# Mutating a minibinder against an AP2/ERF domain-containing protein

The target was an AP2/ERF domain-containing protein from Schizotequatrovirus.

Target sequence: MKKVCGVGINDIKNSNKQKFKRVWASMLERAYSTIWASKHPTYNNVTVCDDWHVLSSFKTWFDMHYVDGWQLDKDLIDPDSKIYSPETCAFVPQYLNKLETDSAGIRGEYPKGVHFHKKAQKYKAQITVDNKPVHLGLFDTVDDAHDAYQIAKSEHVLNVVIPRAIADGVDSRVIESLRSRY

Starting binder sequence: QDSKAERKEKRKLRVQIFREEAKKNGILLGEFYYDPDALSAFLSQQRDTKNMSIAELKAKLAEARQ

Computed backbone of the complex, before any changes:
Amino acid sequence: MKKVCGVGINDIKNSNKQKFKRVWASMLERAYSTIWASKHPTYNNVTVCDDWHVLSSFKTWFDMHYVDGWQLDKDLIDPDSKIYSPETCAFVPQYLNKLETDSAGIRGEYPKGVHFHKKAQKYKAQITVDNKPVHLGLFDTVDDAHDAYQIAKSEHVLNVVIPRAIADGVDSRVIESLRSRY
Amino acid sequence: QDSKAERKEKRKLRVQIFREEAKKNGILLGEFYYDPDALSAFLSQQRDTKNMSIAELKAKLAEARQ
């Protein structure tokens, strides 16, 4: 029997088109594929718990936790963890999966929410809420602009995102982790 | 000379202090943060706390929660 990504044991016949198999294979790729690691350095040293190397064992957890349209996430419950396991993973809606996307590499040299306003010769802070940009102000330093962004982000998460996630039935471990961090 | 972790903790404490002060004034925090004048006033207060130690920020947070 050929192992998936060198470690995964597919012990379920005719599973290749099933959602649990596709999620499982993707998880193993993110943890163990050298090609994936070369493209996504934040996945260096990521592992999968022993039980989840066997597809049927993963499926048992999957069947209890899967929500259609939601995505497997290992980072929201414990951002410092480098392991996929029942204790670190939850299925979450996309708005939570994207909540903490690193922005510095995408937007250039400034931290998230900050760019230089050439006309004013100051740093502009901005946050996007419900696909609408909200101007937070112009600041003399990058740090002050980023502080404004982080303050607005914290209040948006606590007052808008968390109540929405509770209403949507998101795993309480995710909710408590977000409360402790924002 | 703050480490990355210390700067993050200080920012978290400063946000929490602001939230407690906003509660005392009956302000809905989401609306407060999207009002440019209120945000500007808050950031002026944050400059007063920017140079505080973690211990000083924790003491100020405890005071704000009274």

All structures and changes in binding described here were predicted by computation, and none was checked by measurement.

## Y33K and L43N

The first design combined Y33K, in the binder's loop, with L43N, in its second helix. The starting binder could not be placed reliably on the target, so neither original residue had known partners.

Introducing the pair lowered the predicted affinity, and the starting sequence remained the lead. The placement stayed uncertain, leaving no contacts to explain the loss or assign it to either mutation.

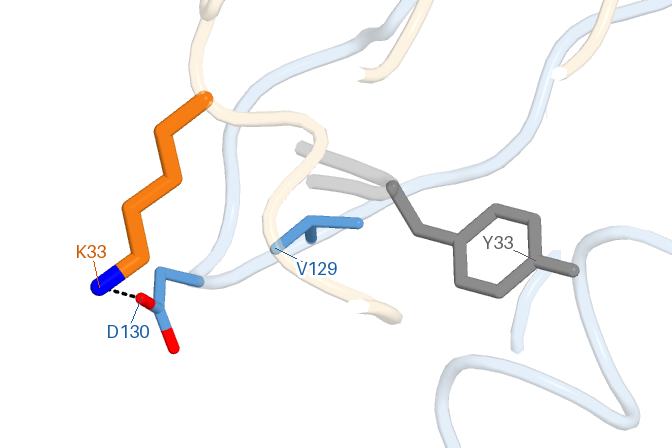
Y33K near target V129 and D130, with the old binder laid onto the new pose, the old side chain in gray, the new one in orange and target residues in blue. The close-ups each come from a single predicted structure, whose polar contacts are dashed; some don't hold up in repeat predictions, and the text doesn't count them.

## P36K

Binder P36 sat at the beginning of the second helix, with no dependable contacts to go by. My read on replacing it with lysine was a probable gain in predicted affinity, and P36K was carried forward.

The binder now had a defined position, with K36 lying against H135, L136 and G137 on a target strand. Proline restricts the backbone, so removing it may have mattered more than the contacts lysine added.

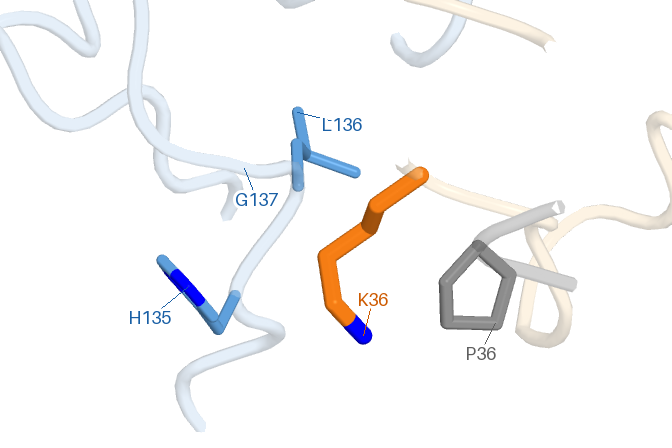
P36K beside target H135, L136 and G137.

## Y34F

Y34F removed the hydroxyl from a binder loop tyrosine that rested on target L136 and A152. Against the current lead, the design likely tied on predicted binding, and it was not kept.

F34 touched target V134 instead, and binder L29 lost its contact with target E155. The loop seemed able to settle in another way without the hydroxyl, at little net cost.

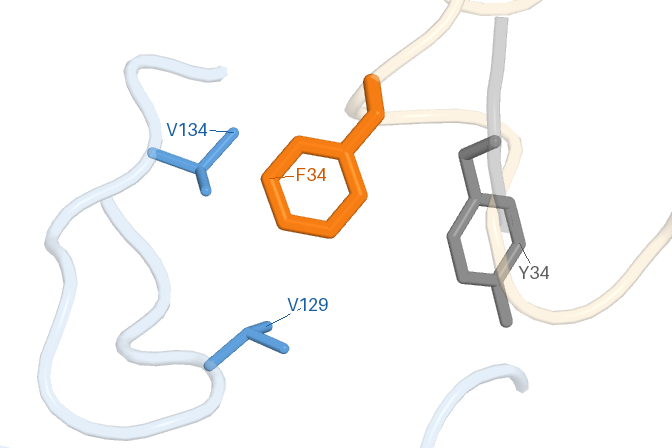
Y34F near target V129 and V134, with the old binder laid onto the new pose.

## K36Y

K36Y put an aromatic ring where the binder's lysine lay along target H135, L136 and G137. Introducing it reduced the modelled affinity, so K36 stayed.

The binder's position became uncertain again. A bulky, rigid ring may have been harder to fit against this strand than a flexible lysine.

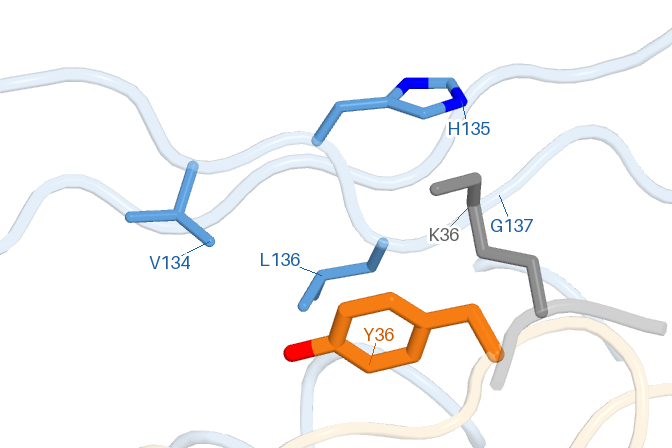
K36Y with target V134, H135, L136 and G137.

## L39A

L39A shortened a leucine in the binder's second helix that only grazed target L136, A148 and I151. My read was a probable drop in computed affinity, and the mutation was dropped.

No reliable pose remained. Such light contacts did not fully explain the loss, but the leucine may have filled hydrophobic space that held the binder's own helices in register.

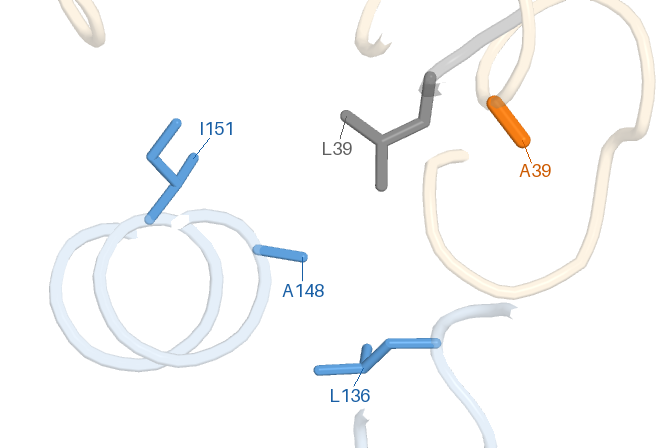
L39A with target L136, A148 and I151.

## R19E

Binder R19, in the first helix, leaned on target E155 and formed a salt bridge with it. R19E reversed its charge. Against the current lead, this design lost by a wide margin on predicted binding, and R19 was retained.

The binder could no longer be placed with confidence. Glutamate would both remove the salt bridge and bring a negative charge toward E155, a plausible reason for so large a loss.

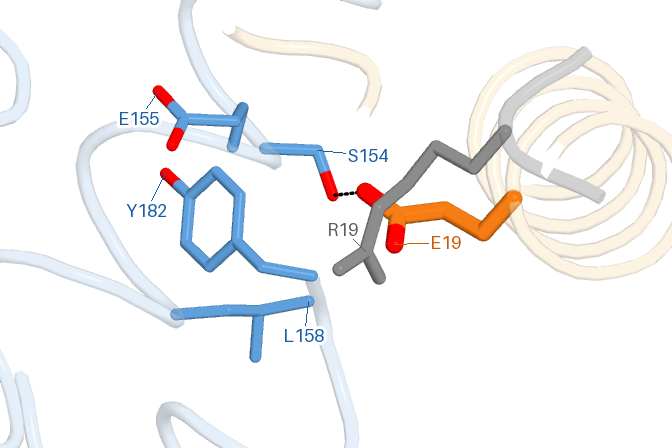
R19E with target S154, E155, L158 and Y182.

## K36G

K36G removed the binder side chain that met target H135, L136 and G137. Introducing glycine left the predicted affinity about the same, and the lead kept its lysine.

G36 had no lasting contact with the target, while binder R19 gained one with target L158. The lysine's contacts therefore looked dispensable. Lysine and glycine both fared better than proline or tyrosine, which suggested that this position mainly needed to avoid rigidity and bulk.

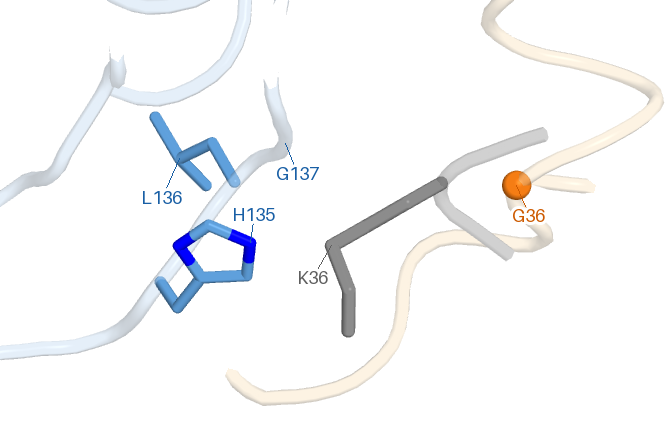
K36G beside target H135, L136 and G137.

## K50R

Binder K50, in the second helix, formed salt bridges with target D144 and D147. My read on changing it to arginine was a probable rise in modelled affinity, and K50R joined the lead.

R50 kept those salt bridges, rested against target D143 and hydrogen bonded to its backbone. Arginine's broad guanidinium group can reach several acceptors at once, which probably suited this cluster of aspartates.

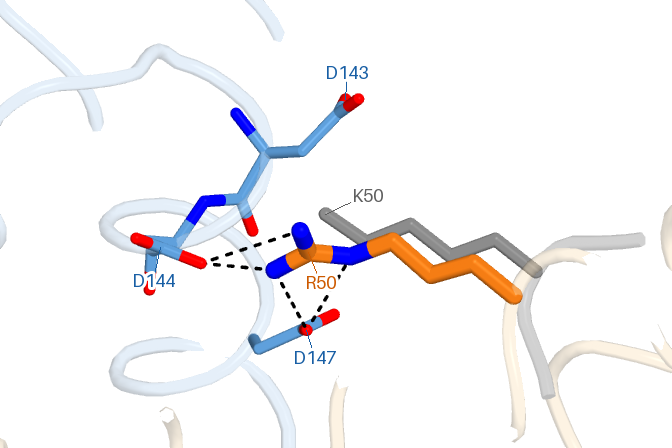
K50R with target D143, D144 and D147.

## Q45R

Q45R added a positive charge to the binder's second helix, at a glutamine with no persistent target contact. Against the current lead, it likely lost on predicted binding and was set aside.

R45 did not engage the target either, so the contacts offered no explanation. Extra positive charge was evidently not enough by itself.

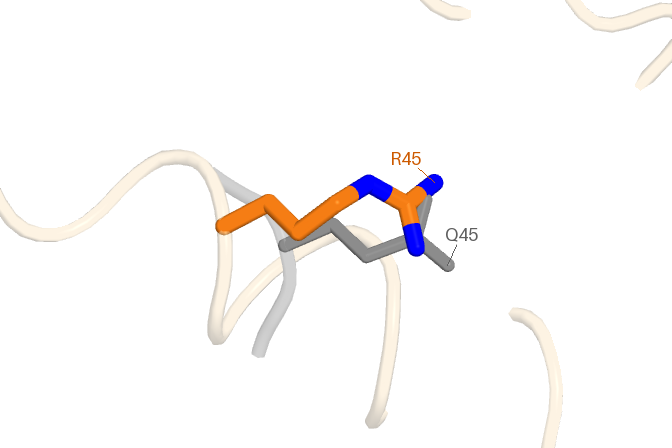
Q45R, with no target residue close enough to be drawn.

## F18S

Binder F18, in the first helix, lay against target D147 and I151. F18S swapped its ring for a small polar side chain. Introducing serine made little difference to the computed affinity, and F18 stayed in the lead.

S18 still touched I151. Elsewhere, binder K12, R19 and L39 gained contacts with target R181, S154 and F139, respectively, while binder L43 lost target D147. This rearrangement may have compensated for the missing ring.

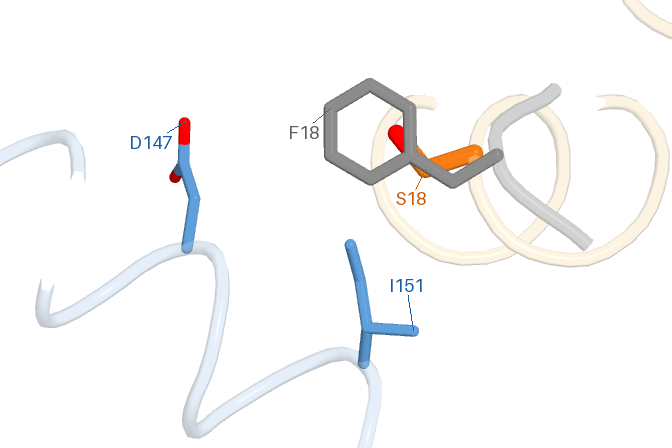
F18S with target D147 and I151.

## L43A

L43A trimmed a leucine in the binder's second helix that nestled against target F139, D147 and A148. My read was a probable large loss of predicted affinity, so L43 was kept.

A43 only brushed target D144, D147 and A148 and no longer reached F139. Binder L39 drew closer to target L136 and A148, but that did not make up the loss. L43 appeared to be a hydrophobic anchor, consistent with the earlier loss for the pair containing L43N.

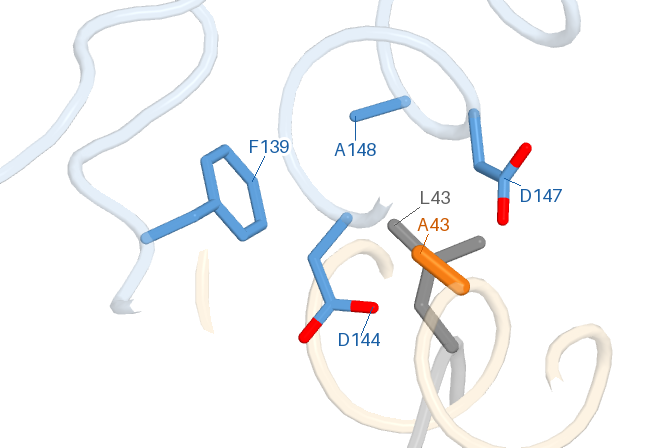
L43A with target F139, D144, D147 and A148.

## K8R

Binder K8, early in the first helix, formed a salt bridge with target D80 and was changed to arginine. Against the current lead, K8R likely won on predicted binding, and it was carried forward.

R8 preserved the salt bridge and added contact with target P79, while binder K12 settled against target R181. These gains apparently outweighed the closeness of R8 to the like charge of R181.

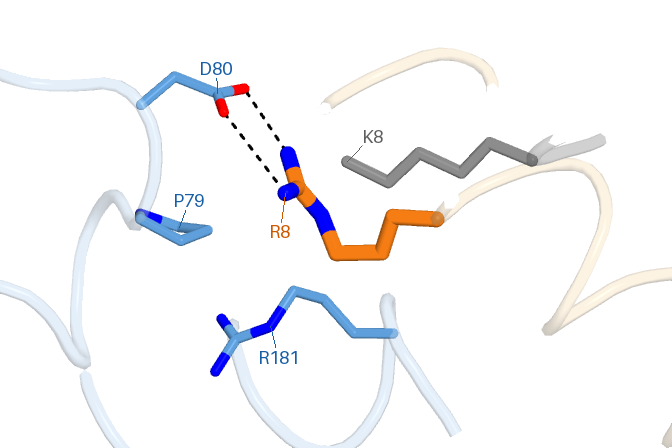
K8R with target P79, D80 and R181.

## K12R and Y33S

Binder K12, in the first helix, hydrogen bonded to the backbone of target S180 and touched R181. Binder Y33, in the loop, had no consistent target partner. Introducing K12R and Y33S together raised the predicted affinity, and both entered the lead.

R12 kept the lysine's contacts and also reached target Y182, while S33 stayed off the target. Binder Q16 and Y34 gained hydrogen bonds to the backbones of target Y182 and L136, respectively, and binder F32 met target L136. Either arginine's longer reach or a resettled loop could have helped, and the design did not separate them.

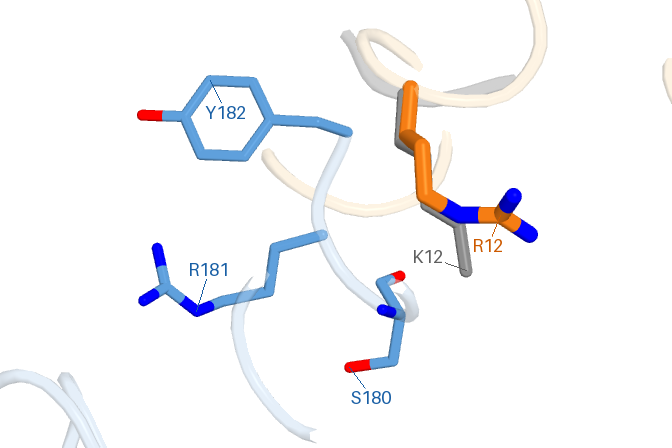
K12R with target S180, R181 and Y182.

## K4H and F18G

Both mutations fell in the binder's first helix, where K4 skimmed target P79 and D80 and F18 rested on target D147 and I151. My read on K4H with F18G was a probable decline in modelled affinity, and neither was kept.

H4 only grazed D80, and G18 only grazed I151. Binder F32 lost its contact with target I127, and binder Y34 lost its hydrogen bond to target L136. Since serine had been tolerated at position 18, losing the ring was an incomplete explanation. Glycine may have loosened the helix, though K4H could also have contributed.

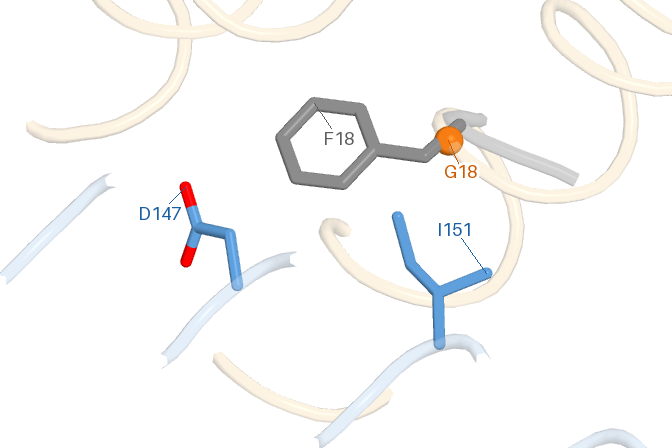
F18G with target D147 and I151.

## A22L and F32L

Binder A22, in the first helix, made no regular contact with the target, whereas binder F32, in the loop, spread across target I127, V129, V134 and L136. Both became leucine. Against the current lead, the pair likely won on predicted binding and was adopted.

L22 reached target I151, while L32 retained only V134. Added hydrophobic cover over I151 was a plausible benefit, but the smaller loop residue might also have fitted more comfortably. Neither mutation could be credited alone.

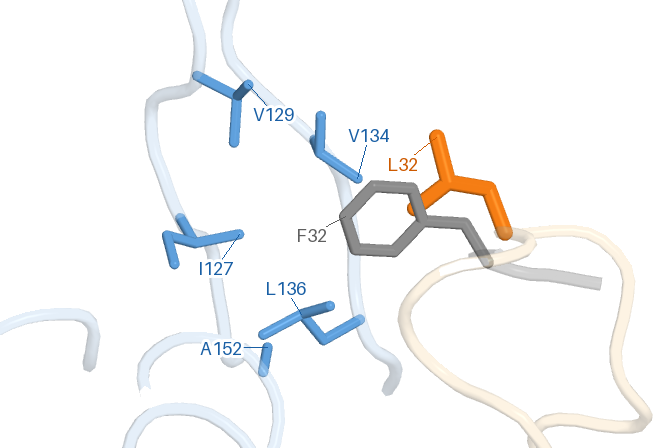
F32L with target I127, V129, V134, L136 and A152.

## L29K and R47K

Binder L29, in the loop, sat on target I151 and A152, and binder R47, in the second helix, formed a salt bridge with target D144. Introducing L29K and R47K left the expected affinity roughly unchanged, so the lead stood.

K29 left the interface, and K47 made only glancing contact with target T141 and D144. However, binder K23 gained a salt bridge to target E155, and binder L28 came to rest against that same glutamate. The new interactions may have offset those lost.

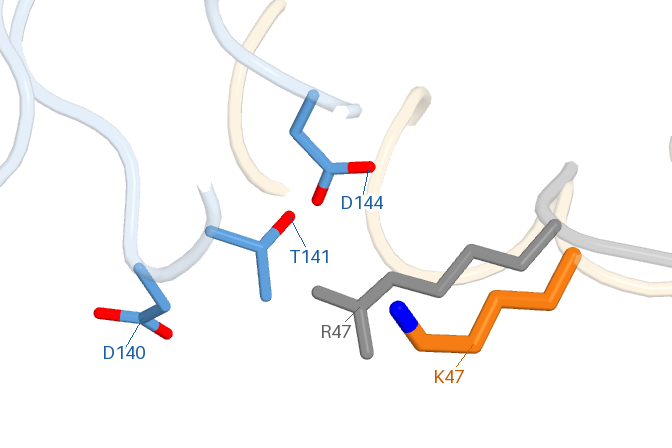
R47K with target D140, T141 and D144.

## R19A

R19A removed the charge and most of the first-helix side chain that lay against target E155 and formed a salt bridge with it. My read was a probable loss of computed affinity, and R19 remained.

A19 scarcely reached E155, and binder Q16 lost its hydrogen bond to the backbone of target Y182. Removing the charge cost less than reversing it had in an earlier lead, which fitted a useful salt bridge at this position.

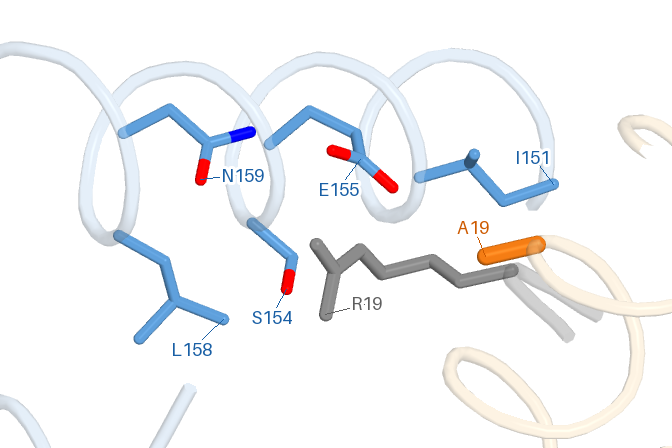
R19A with target I151, S154, E155, L158 and N159.

## The final design

The best design carried K8R, K12R, A22L, F32L, Y33S, P36K and K50R. Its predicted binding was far better than that of the start, and its interface was modelled with confidence.

Final binder sequence: QDSKAERREKRRLRVQIFREELKKNGILLGELSYDKDALSAFLSQQRDTRNMSIAELKAKLAEARQ

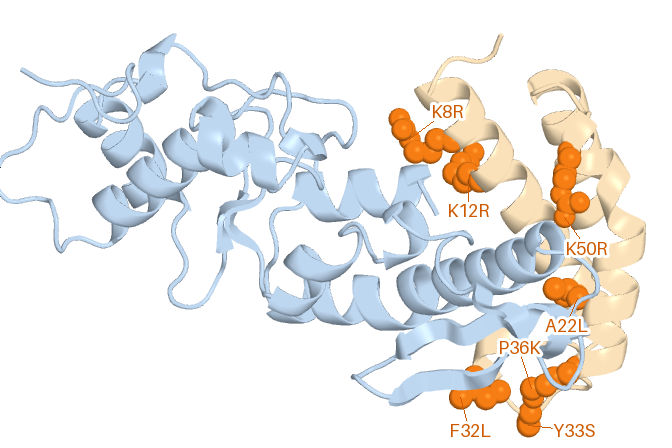
The whole final complex, with the target in pale blue, the binder in pale orange and side chains that differ from the start as orange spheres.

## What this target wants from a binder

The predictions favored positive side chains placed directly opposite the target's acidic residues. Binder R19 paired with target E155, binder R8 with target D80, and binder R14, R47 and R50 with the target's D144 and D147 patch. Arginine outperformed lysine at binder positions 8 and 50. Binder R12 and Q16 held the backbone of the target's C-terminal end, although their individual value was not isolated.

They also favored hydrophobic cover for target F139, A148 and I151. Binder L43 was the clearest anchor, supported by L39, while V15, F18, L22 and L29 gathered around I151. Along the target's V134 to G137 strand, binder L32, Y34 and K36 supplied further contact, with room for variation: phenylalanine was tolerated at position 34 and glycine at 36.

The changes the predictions disfavored were shrinking binder L43 or L39 to alanine, removing or especially reversing the charge at 19, placing proline or tyrosine at 36, and adding arginine at 45, where it found no partner.